# Substitutions in a nanobody against a T9SS sorting domain protein

The starting design was a 113-residue nanobody modelled against a T9SS type A sorting domain-containing protein from the Bacteroidota/Chlorobiota group. All structures and binding outcomes here were computed predictions, not measurements.

Target sequence, possibly a single domain of the protein: MTACDSQQQQDEFVSSASDTPSGFVRTDSNGAIVDDDKDDWRIAPIYGGKVRLDPPYPNPATVDFVTIPVTILEFNSIQGGLSLRARDASGNLRTLDDILDSSDPGAYIFRFSPALLARTGLIRLFIFDRLGELVSYGDLMVE

Starting nanobody: QVQLQESGGGLVQAGGSLRLSCAASGNIDSIHAMGWYRQAPGKEREFVAAIWNSGSTVYADSVKGRFTISRDNAKNTVYLQMNSLKPEDTAVYYCASWNRRYWGQGTQVTVSS

Folding the sequences together gives this model.
């Protein structure tokens, strides 16, 4: 393994997060996948084996809170917590929810109201660590 | 308030099996996931397995293929079937909800060689 392989993969992952959303993982109110999109909610290469995400539910989102399941697999694998964000109308990333104490492994959730997004349609969400590194991204359909 | 109660721990010889149970009571409508954690003396608490409301399961690499997490929704109970036990599996096993918000009291598992 060369030192450049994992950083190159990470750079490509970050670049892909800027692509225009084109689909989403459809889920029911319990989180079961109804229609999959394998490009969504993948884990960044630098976090492989350390974090797993399950897709947001329900997706499409309506009036109820949306839940994003996060499983942290290793002690101290996440730098100071995780932040779920989306871009506002000015293009600035705004926080929807935080997982502030992620040093311990376990099952965690992000949970937020779709009203925070202030729009409908297909919206890309991002998950960052506290140092600003991209952990995952994926799309939510807001109806 | 959610209360979690583990049971099923004990002493077992290496290669043996145990089944742990975690019964949840209280305001359980808000539970998204349940999981098992373990802590050996002098070590950090370690993730073992989790099961989400969707039925999705996650395992630590050290237990994959040997441990199985499952859920009985009618009983609000999560199980950890532990097979092919090794002395390294010796620990206090804890049941916990998502975000590590509610914890059981722990049950001791001791695997003798």
């Amino acid at each position: 393994m060369t030192a450049c392989d994992s950083q190159q993969q990470q750079d490509e992952f970050v670049s892909s997060a800027s692509d225009t959303p084109s689909g989403f993982v459809r889920t029911d109110s319990n989180g079961a996948i109804v229609d999959d999109d394998k490009d969504d909610w993948r884990i960044a290469p630098i976090y492989g084996g350390k974090v797993r995400l399950d897709p947001p539910y329900p997706n499409p989102a309506t009036v109820d809170f949306v839940t994003i399941p996060v499983t942290i697999l290793e002690f101290n694998s996440i730098q100071g917590g995780l932040s779920l964000r989306a871009r506002d109308a000015s293009g600035n990333l705004r926080t929807l929810d935080d997982i502030l104490d992620s040093s311990d492994p376990g099952a965690y959730i992000f949970r937020f109201s779709p009203a925070l997004l202030a729009r409908t349609g297909l919206i890309r969400l991002f998950i960052f660590d506290r140092l600003g590194e991209l952990v995952s991204y994926g799309d939510l359909m807001v109806e | 308030q959610v209360q979690l109660q583990e049971s099923g721990g004990g002493l077992v010889q290496a290669g043996g099996s145990l089944r742990l149970s975690c019964a949840a009571s209280g305001n359980i409508d808000s539970i998204h996931a349940m999981g098992w954690y373990r802590q050996a003396p002098g070590k950090e608490r370690e993730f073992v397995a989790a099961i989400w409301n969707s039925g999705s399961t996650v395992y630590a690499d050290s237990v994959k293929g040997r441990f199985t997490i499952s859920r009985d929704n009618a009983k609000n109970t999560v199980y950890l079937q532990m097979n092919s036990l090794k002395p390294e599996d010796t620990a206090v096993y804890y049941c916990a909800s998502w975000n590590r918000r509610y914890w059981g009291q722990g049950t001791q598992v001791t695997v003798s060689s």

Numbering runs sequentially along each chain and follows no antibody scheme.

The nanobody sat across several target strands and their neighbouring loops. In CDR2, Trp52 covered a largely nonpolar target patch of Pro69, Val70, Ala107 and Ile109, while the binder's Ser54, Ser56 and Thr57 met a polar region around target Asn30, Arg52 and Asp54. CDR3 ran beside the target strand from Ala107 to Ile109, and the binder's Arg100 formed a salt bridge with target Asp104. His32 in CDR1 and Phe47 in the framework added further contacts.

## A33S+T57S

The binder's Ala33 grazed target Ala107, and its Thr57 made a backbone hydrogen bond to target Arg52. What A33S+T57S did to predicted binding was weaken it greatly.

The mutant could not be placed reliably on the target. Added polarity at position 33 or the loss of threonine's strand-favoring branch may have been responsible, but the two were not separated. The starting design remained the incumbent, the best design so far.

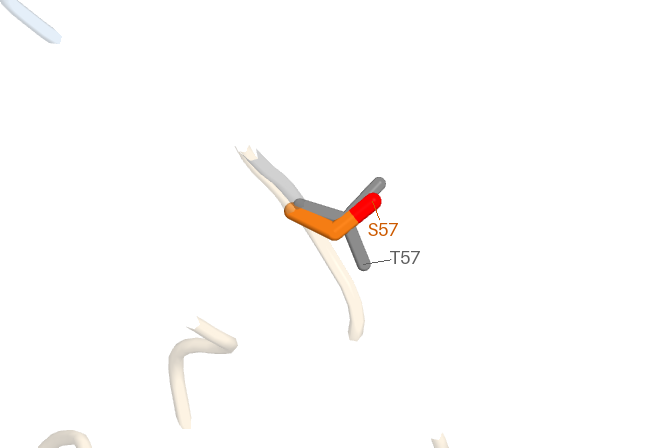
T57S is laid onto the earlier pose, with the old side chain gray and the new one orange; target residues, blue in other close-ups, are too distant to appear. These views use one predicted model apiece and draw its polar contacts as dashes; the text counts only contacts that most of the models share.

## S54T

The binder's Ser54 shared a backbone hydrogen bond with target Asn30 and rested against the adjacent Gly31. I'd call S54T a predicted loser for binding the target.

Thr54 touched target Gly31 and Tyr57 but lacked the backbone bond. The binder's Trp52 traded packing against target Ile109 for Thr71, its Ser56 lost the bond to target Arg52, and its Arg100 gained a salt bridge to target Asp101. The extra methyl group may have nudged CDR2 into a position that suited its existing side chains less well.

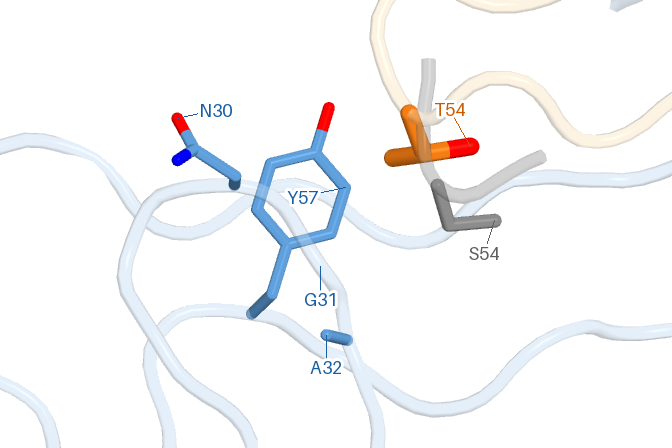
S54T is shown with target Asn30, Gly31, Ala32 and Tyr57.

## W52F

Besides covering the nonpolar patch, the binder's Trp52 hydrogen-bonded to target Thr71. For W52F, the predicted consequence was that binding held about level.

Phe52 kept target Pro69, Ala107 and Ile109 but gave up Val70 and Thr71. The binder's His32 exchanged target Tyr57 and Thr67 for Arg111, and its Ser54 lost the bond to target Asn30. A smaller aromatic ring apparently supplied enough of the packing, but without a gain it was not adopted.

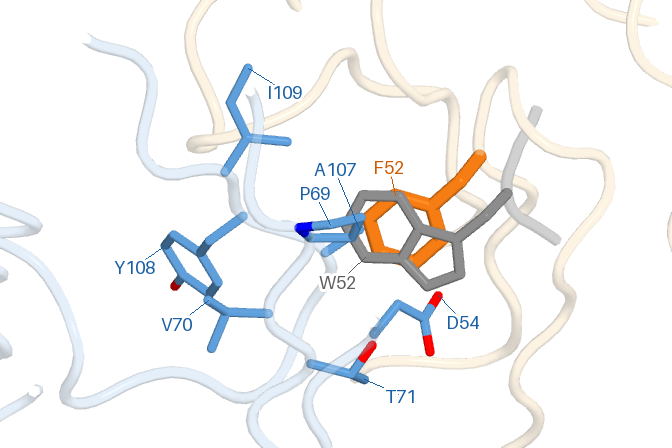
W52F is shown with target Pro69, Val70, Thr71, Ala107 and Ile109.

## W52F+S56R

This mutant replaced both Trp52, over the nonpolar patch, and Ser56, which hydrogen-bonded to target Arg52 and Asp54. If W52F+S56R was introduced, binding was expected to stay about the same.

Phe52 contacted target Pro69 and Ala107, while the binder's His32 again left target Tyr57 and met Arg111. Arg56 formed a salt bridge with target Asp54 but also approached the positive target Arg52, so attraction and repulsion may have cancelled. The incumbent stayed.

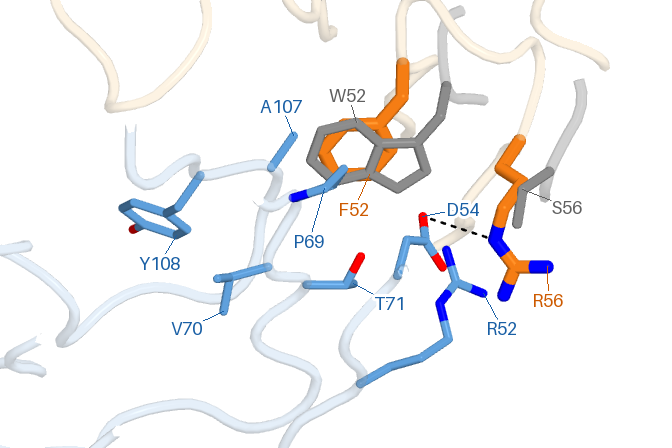
W52F+S56R is shown with target Arg52, Asp54, Pro69 and Ala107.

## W52D

Here aspartate replaced the binder's Trp52, whose ring lay against target Pro69, Val70, Ala107 and Ile109. Predicted binding after W52D was much weaker.

No dependable pose emerged. Since phenylalanine had been tolerated, the likely problem was exchanging a broad nonpolar ring for a short, charged group that is costly to bury.

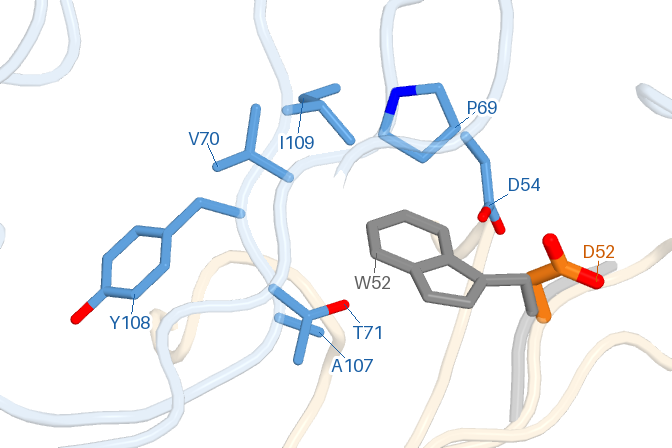
W52D is laid onto the earlier pose beside target Pro69, Val70, Ala107 and Ile109.

## N99F

Asn99 in CDR3 paired its backbone with that of target Ala107, leaned on target Tyr108 and hydrogen-bonded to the backbone of target Ile109. What N99F did to modelled binding was weaken it sharply.

The mutant's placement was uncertain. A phenyl ring cannot reproduce the hydrogen bonding of an amide, so CDR3 may have lost part of its hold on the target strand.

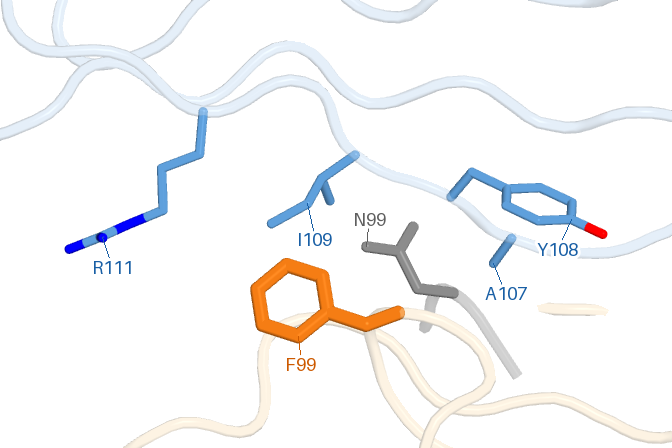
N99F is laid onto the earlier pose beside target Ala107, Tyr108, Ile109 and Arg111.

## S54N+N99Y

The binder's Ser54 met the target loop at Asn30 and Gly31, while its Asn99 lay along target Ala107 to Ile109. I'd call S54N+N99Y a heavy loser for predicted binding.

No trustworthy complex was obtained. The result resembled N99F, suggesting that tyrosine's distant hydroxyl could not replace the amide, although S54N may also have contributed.

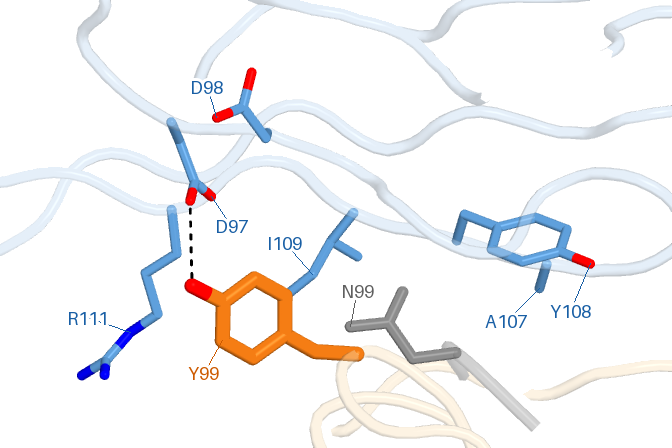
N99Y is shown with target Ala107, Tyr108, Ile109 and Arg111.

## N99L

Leucine, similar in shape to asparagine, replaced the binder's Asn99 beside target Ala107, Tyr108 and Ile109. For N99L, the computed consequence was that binding worsened greatly.

Again the pose was unresolved. Because leucine adds little bulk, this pointed to the missing polar amide more than to crowding alone.

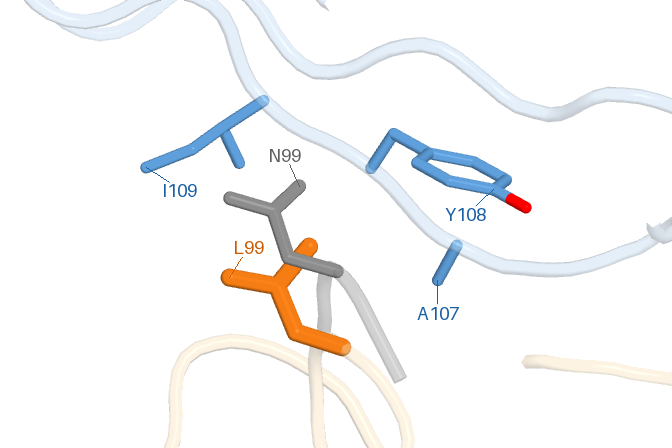
N99L is shown with target Ala107, Tyr108 and Ile109.

## N99S

This substitution put a small polar residue in place of the binder's Asn99, which bonded to the target backbone at Ala107 and Ile109. If N99S was introduced, binding was predicted to weaken.

The drop was smaller than with leucine or phenylalanine, though the pose remained unreliable. Serine can form hydrogen bonds, but probably lacked the reach and geometry of asparagine.

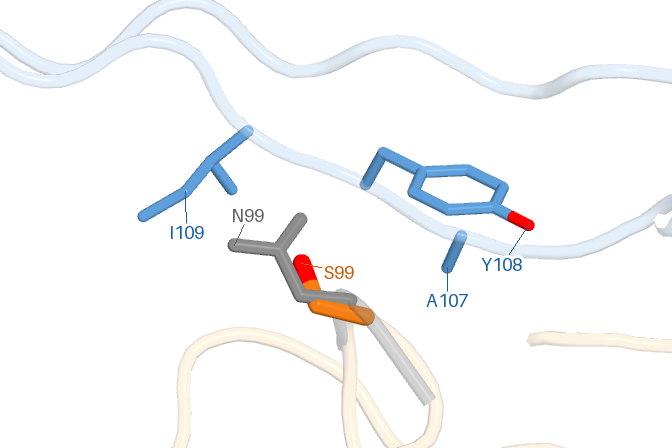
N99S is shown with target Ala107, Tyr108 and Ile109.

## W98A

Trp98 in CDR3 rested against target Ile109, and alanine cut its side chain back to a methyl group. Predicted binding after W98A was much stronger, and this mutant became the incumbent.

Ala98 only brushed target Ala107 and Ile109, so the contacts did not explain the gain. One possibility is that the bulky indole had hindered CDR3 from settling against the target strand.

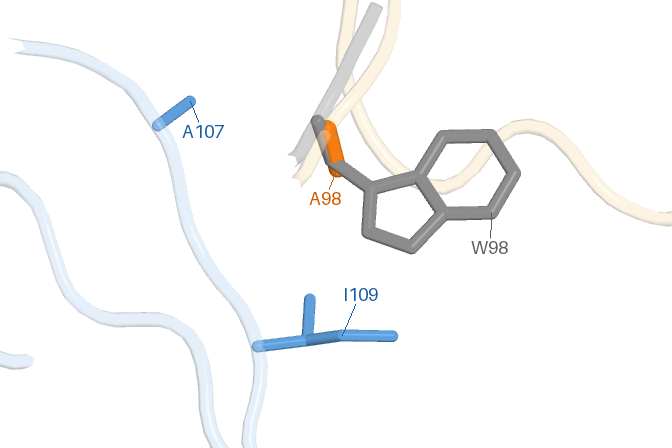
W98A is shown with target Ala107 and Ile109.

## V58Q+N99F

In the incumbent, now carrying W98A, Val58 of CDR2 touched target Arg52 and Thr71, and Asn99 of CDR3 still followed the target strand. What V58Q+N99F did to predicted binding was weaken it severely.

The new contacts could not be assigned with confidence. N99F had been damaging alone and could account for the loss, leaving the effect of V58Q unknown.

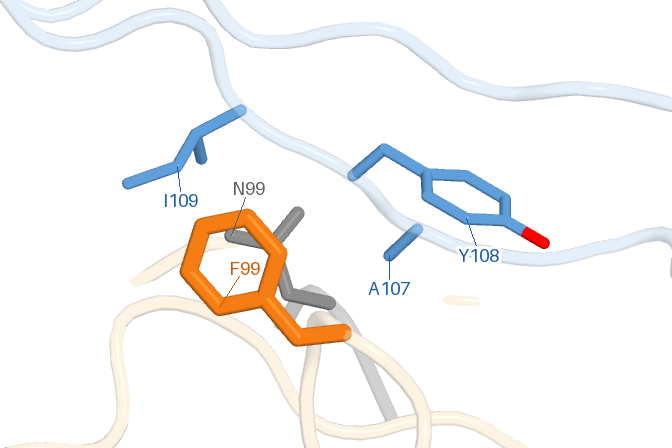
N99F is shown with target Ala107, Tyr108 and Ile109.

## H32F+N99W

The binder's His32 hydrogen-bonded to target Tyr57 and touched target Ile109, while its Asn99 bonded to the target strand's backbone. I'd call H32F+N99W a predicted loser by a wide margin.

No convincing pose was found. Both substitutions removed hydrogen-bonding groups used at the interface. Earlier mutants cast suspicion on N99W, but H32F was not tested separately.

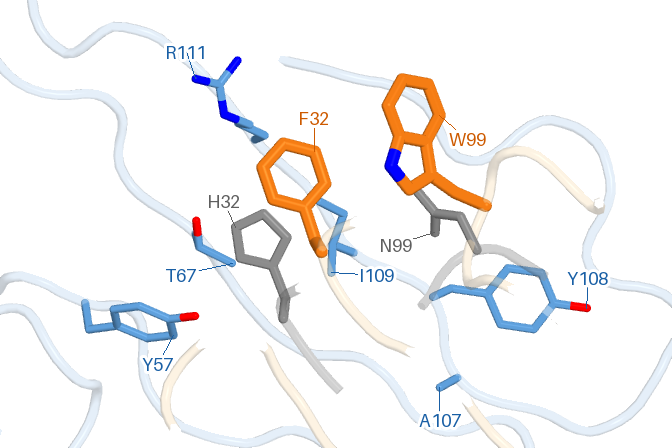
H32F+N99W is shown with target Tyr57, Thr67, Tyr108 and Ile109.

## Y59F+A98G

The binder's Tyr59 made only glancing contact with target Leu73, as did its Ala98 with target Ala107 and Ile109. For Y59F+A98G, the modelled consequence was that binding worsened greatly.

The complex had no reliable arrangement. Glycine may have made CDR3 too flexible or removed a useful methyl group, though the lost hydroxyl at binder position 59 could also have mattered.

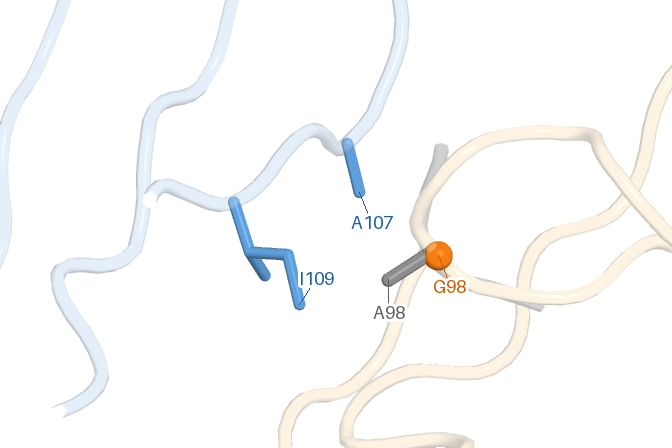
A98G is shown with target Ala107 and Ile109.

## S56E

Ser56 in CDR2 hydrogen-bonded to the oppositely charged target residues Arg52 and Asp54. If S56E was introduced, binding was expected to weaken drastically.

The mutant's position on the target was unclear. Glutamate might have attracted target Arg52, but repulsion from target Asp54 plausibly dominated. Length alone seemed a poorer explanation, since arginine had been tolerated here alongside W52F.

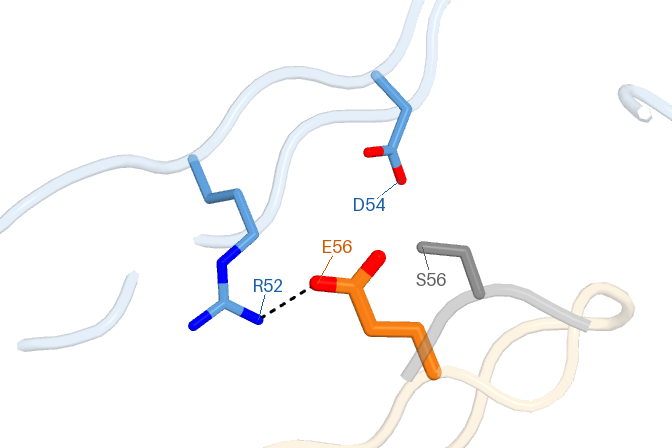
S56E is shown with target Arg52 and Asp54.

## S54T on the W98A background

The incumbent's Ser54 retained its backbone bond to target Asn30 and its contact with target Gly31. Computed binding after S54T was much weaker.

Thr54 again touched target Gly31 and Tyr57 without the backbone bond, and the binder's Arg100 gained a salt bridge to target Asp101. However, the binder's His32 lost its bond to target Tyr57, and its framework Tyr37 lost packing against target Gly106 and a bond to the Ala107 backbone. Accommodating threonine seemed to disturb contacts well beyond CDR2.

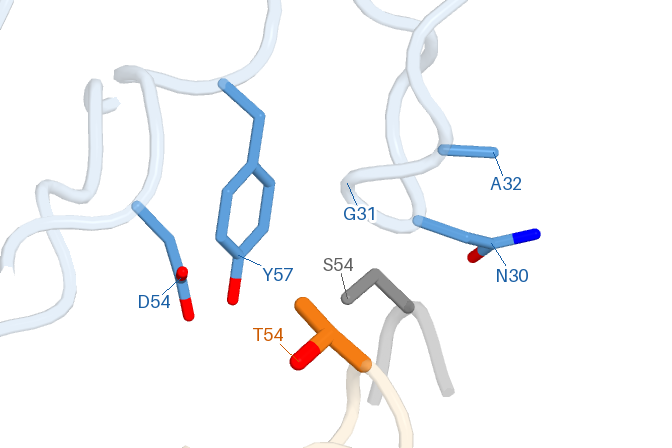
S54T is shown with target Asn30, Gly31, Asp54 and Tyr57.

## W52F+S54T

The binder's Trp52 covered the nonpolar patch and bonded to target Thr71, while its Ser54 met target Asn30 and Gly31. What W52F+S54T did to predicted binding was strengthen it, and both substitutions joined W98A in the incumbent.

Phe52 lay against target Pro69, Ala107 and Ile109, and Thr54 against target Tyr57. The binder's Ala98 now packed against target Ile109, and its Arg100 added a salt bridge to target Asp101. Its Tyr37 traded target Gly106 and Ala107 for a bond to the Pro105 backbone, while its His32 lost the bond to target Tyr57.

S54T alone had been harmful on this same background, so the smaller ring may have allowed a fit that tryptophan obstructed. W52F was not tried alone with Ala98, which left threonine's contribution open. The new salt bridge could not explain the gain by itself, because both S54T single mutants had it too.

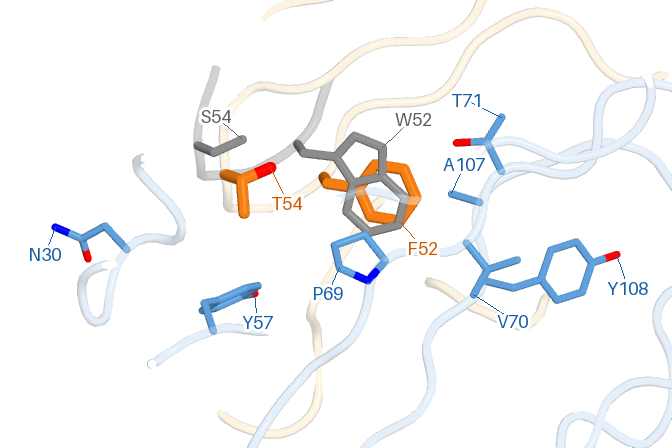
W52F+S54T is shown with target Asn30, Tyr57, Pro69, Thr71 and Ala107.

## A33L+T54D

The binder's Ala33 lightly touched target Ala107, and its Thr54 rested against target Tyr57. I'd call A33L+T54D a major loser for predicted binding.

No credible pose resulted, and the incumbent stayed. Leucine may have crowded the interface, or the new aspartate may have been repelled by target Asp54; neither effect was isolated.

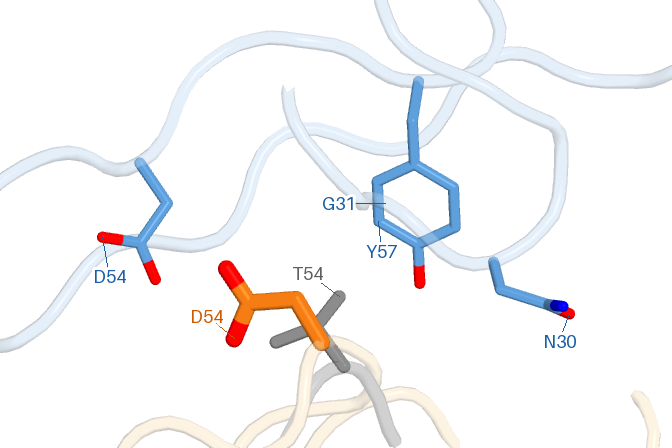
T54D is laid onto the earlier pose beside target Asn30, Gly31, Asp54 and Tyr57.

## The final design: W52F+S54T+W98A

The best design overall carried W52F+S54T+W98A. Its interface was modelled with confidence, and its predicted binding was far better than that of the start.

Final nanobody: QVQLQESGGGLVQAGGSLRLSCAASGNIDSIHAMGWYRQAPGKEREFVAAIFNTGSTVYADSVKGRFTISRDNAKNTVYLQMNSLKPEDTAVYYCASANRRYWGQGTQVTVSS

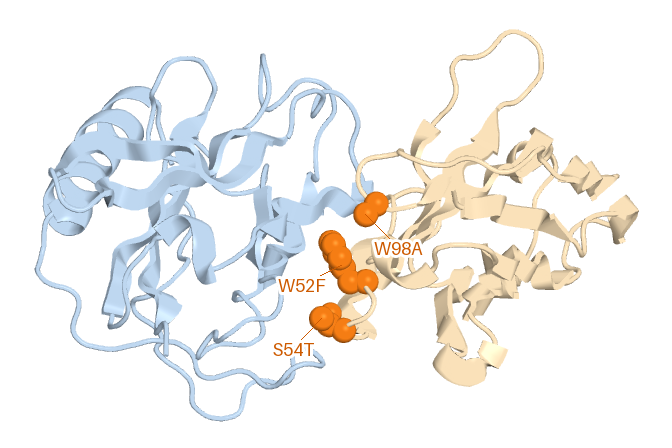
The final complex is shown with the target pale blue, the binder pale orange and the side chains of W52F+S54T+W98A as orange spheres.

## What this target wants from a binder

Along the target strand from Ala107 to Ile109, the predictions favored asparagine at binder position 99, probably for its amide bond to the target backbone. Every mutant that replaced it fared worse. At binder position 98 they strongly preferred alanine to tryptophan, while glycine, tried only with Y59F, did poorly.

Over target Pro69, Ala107 and Ile109, they favored an aromatic ring at binder position 52. Positions 52 and 54 were best chosen together, since Thr54 did well with Phe52 and badly with Trp52. The binder's small, neutral Ser56 suited the mixed charges of target Arg52 and Asp54, with no evident advantage from arginine.

The final model also placed the binder's Arg100 against target Asp101 and Asp104, and its framework Tyr37 and Phe47 against the target loop around Pro105, though these positions were never varied.

The predictions argued against aspartate at binder position 52, glutamate at 56, tryptophan at 98 and loss of the amide at 99. Changes at 33 and aspartate at 54 also looked unpromising, but only on the evidence of double mutants.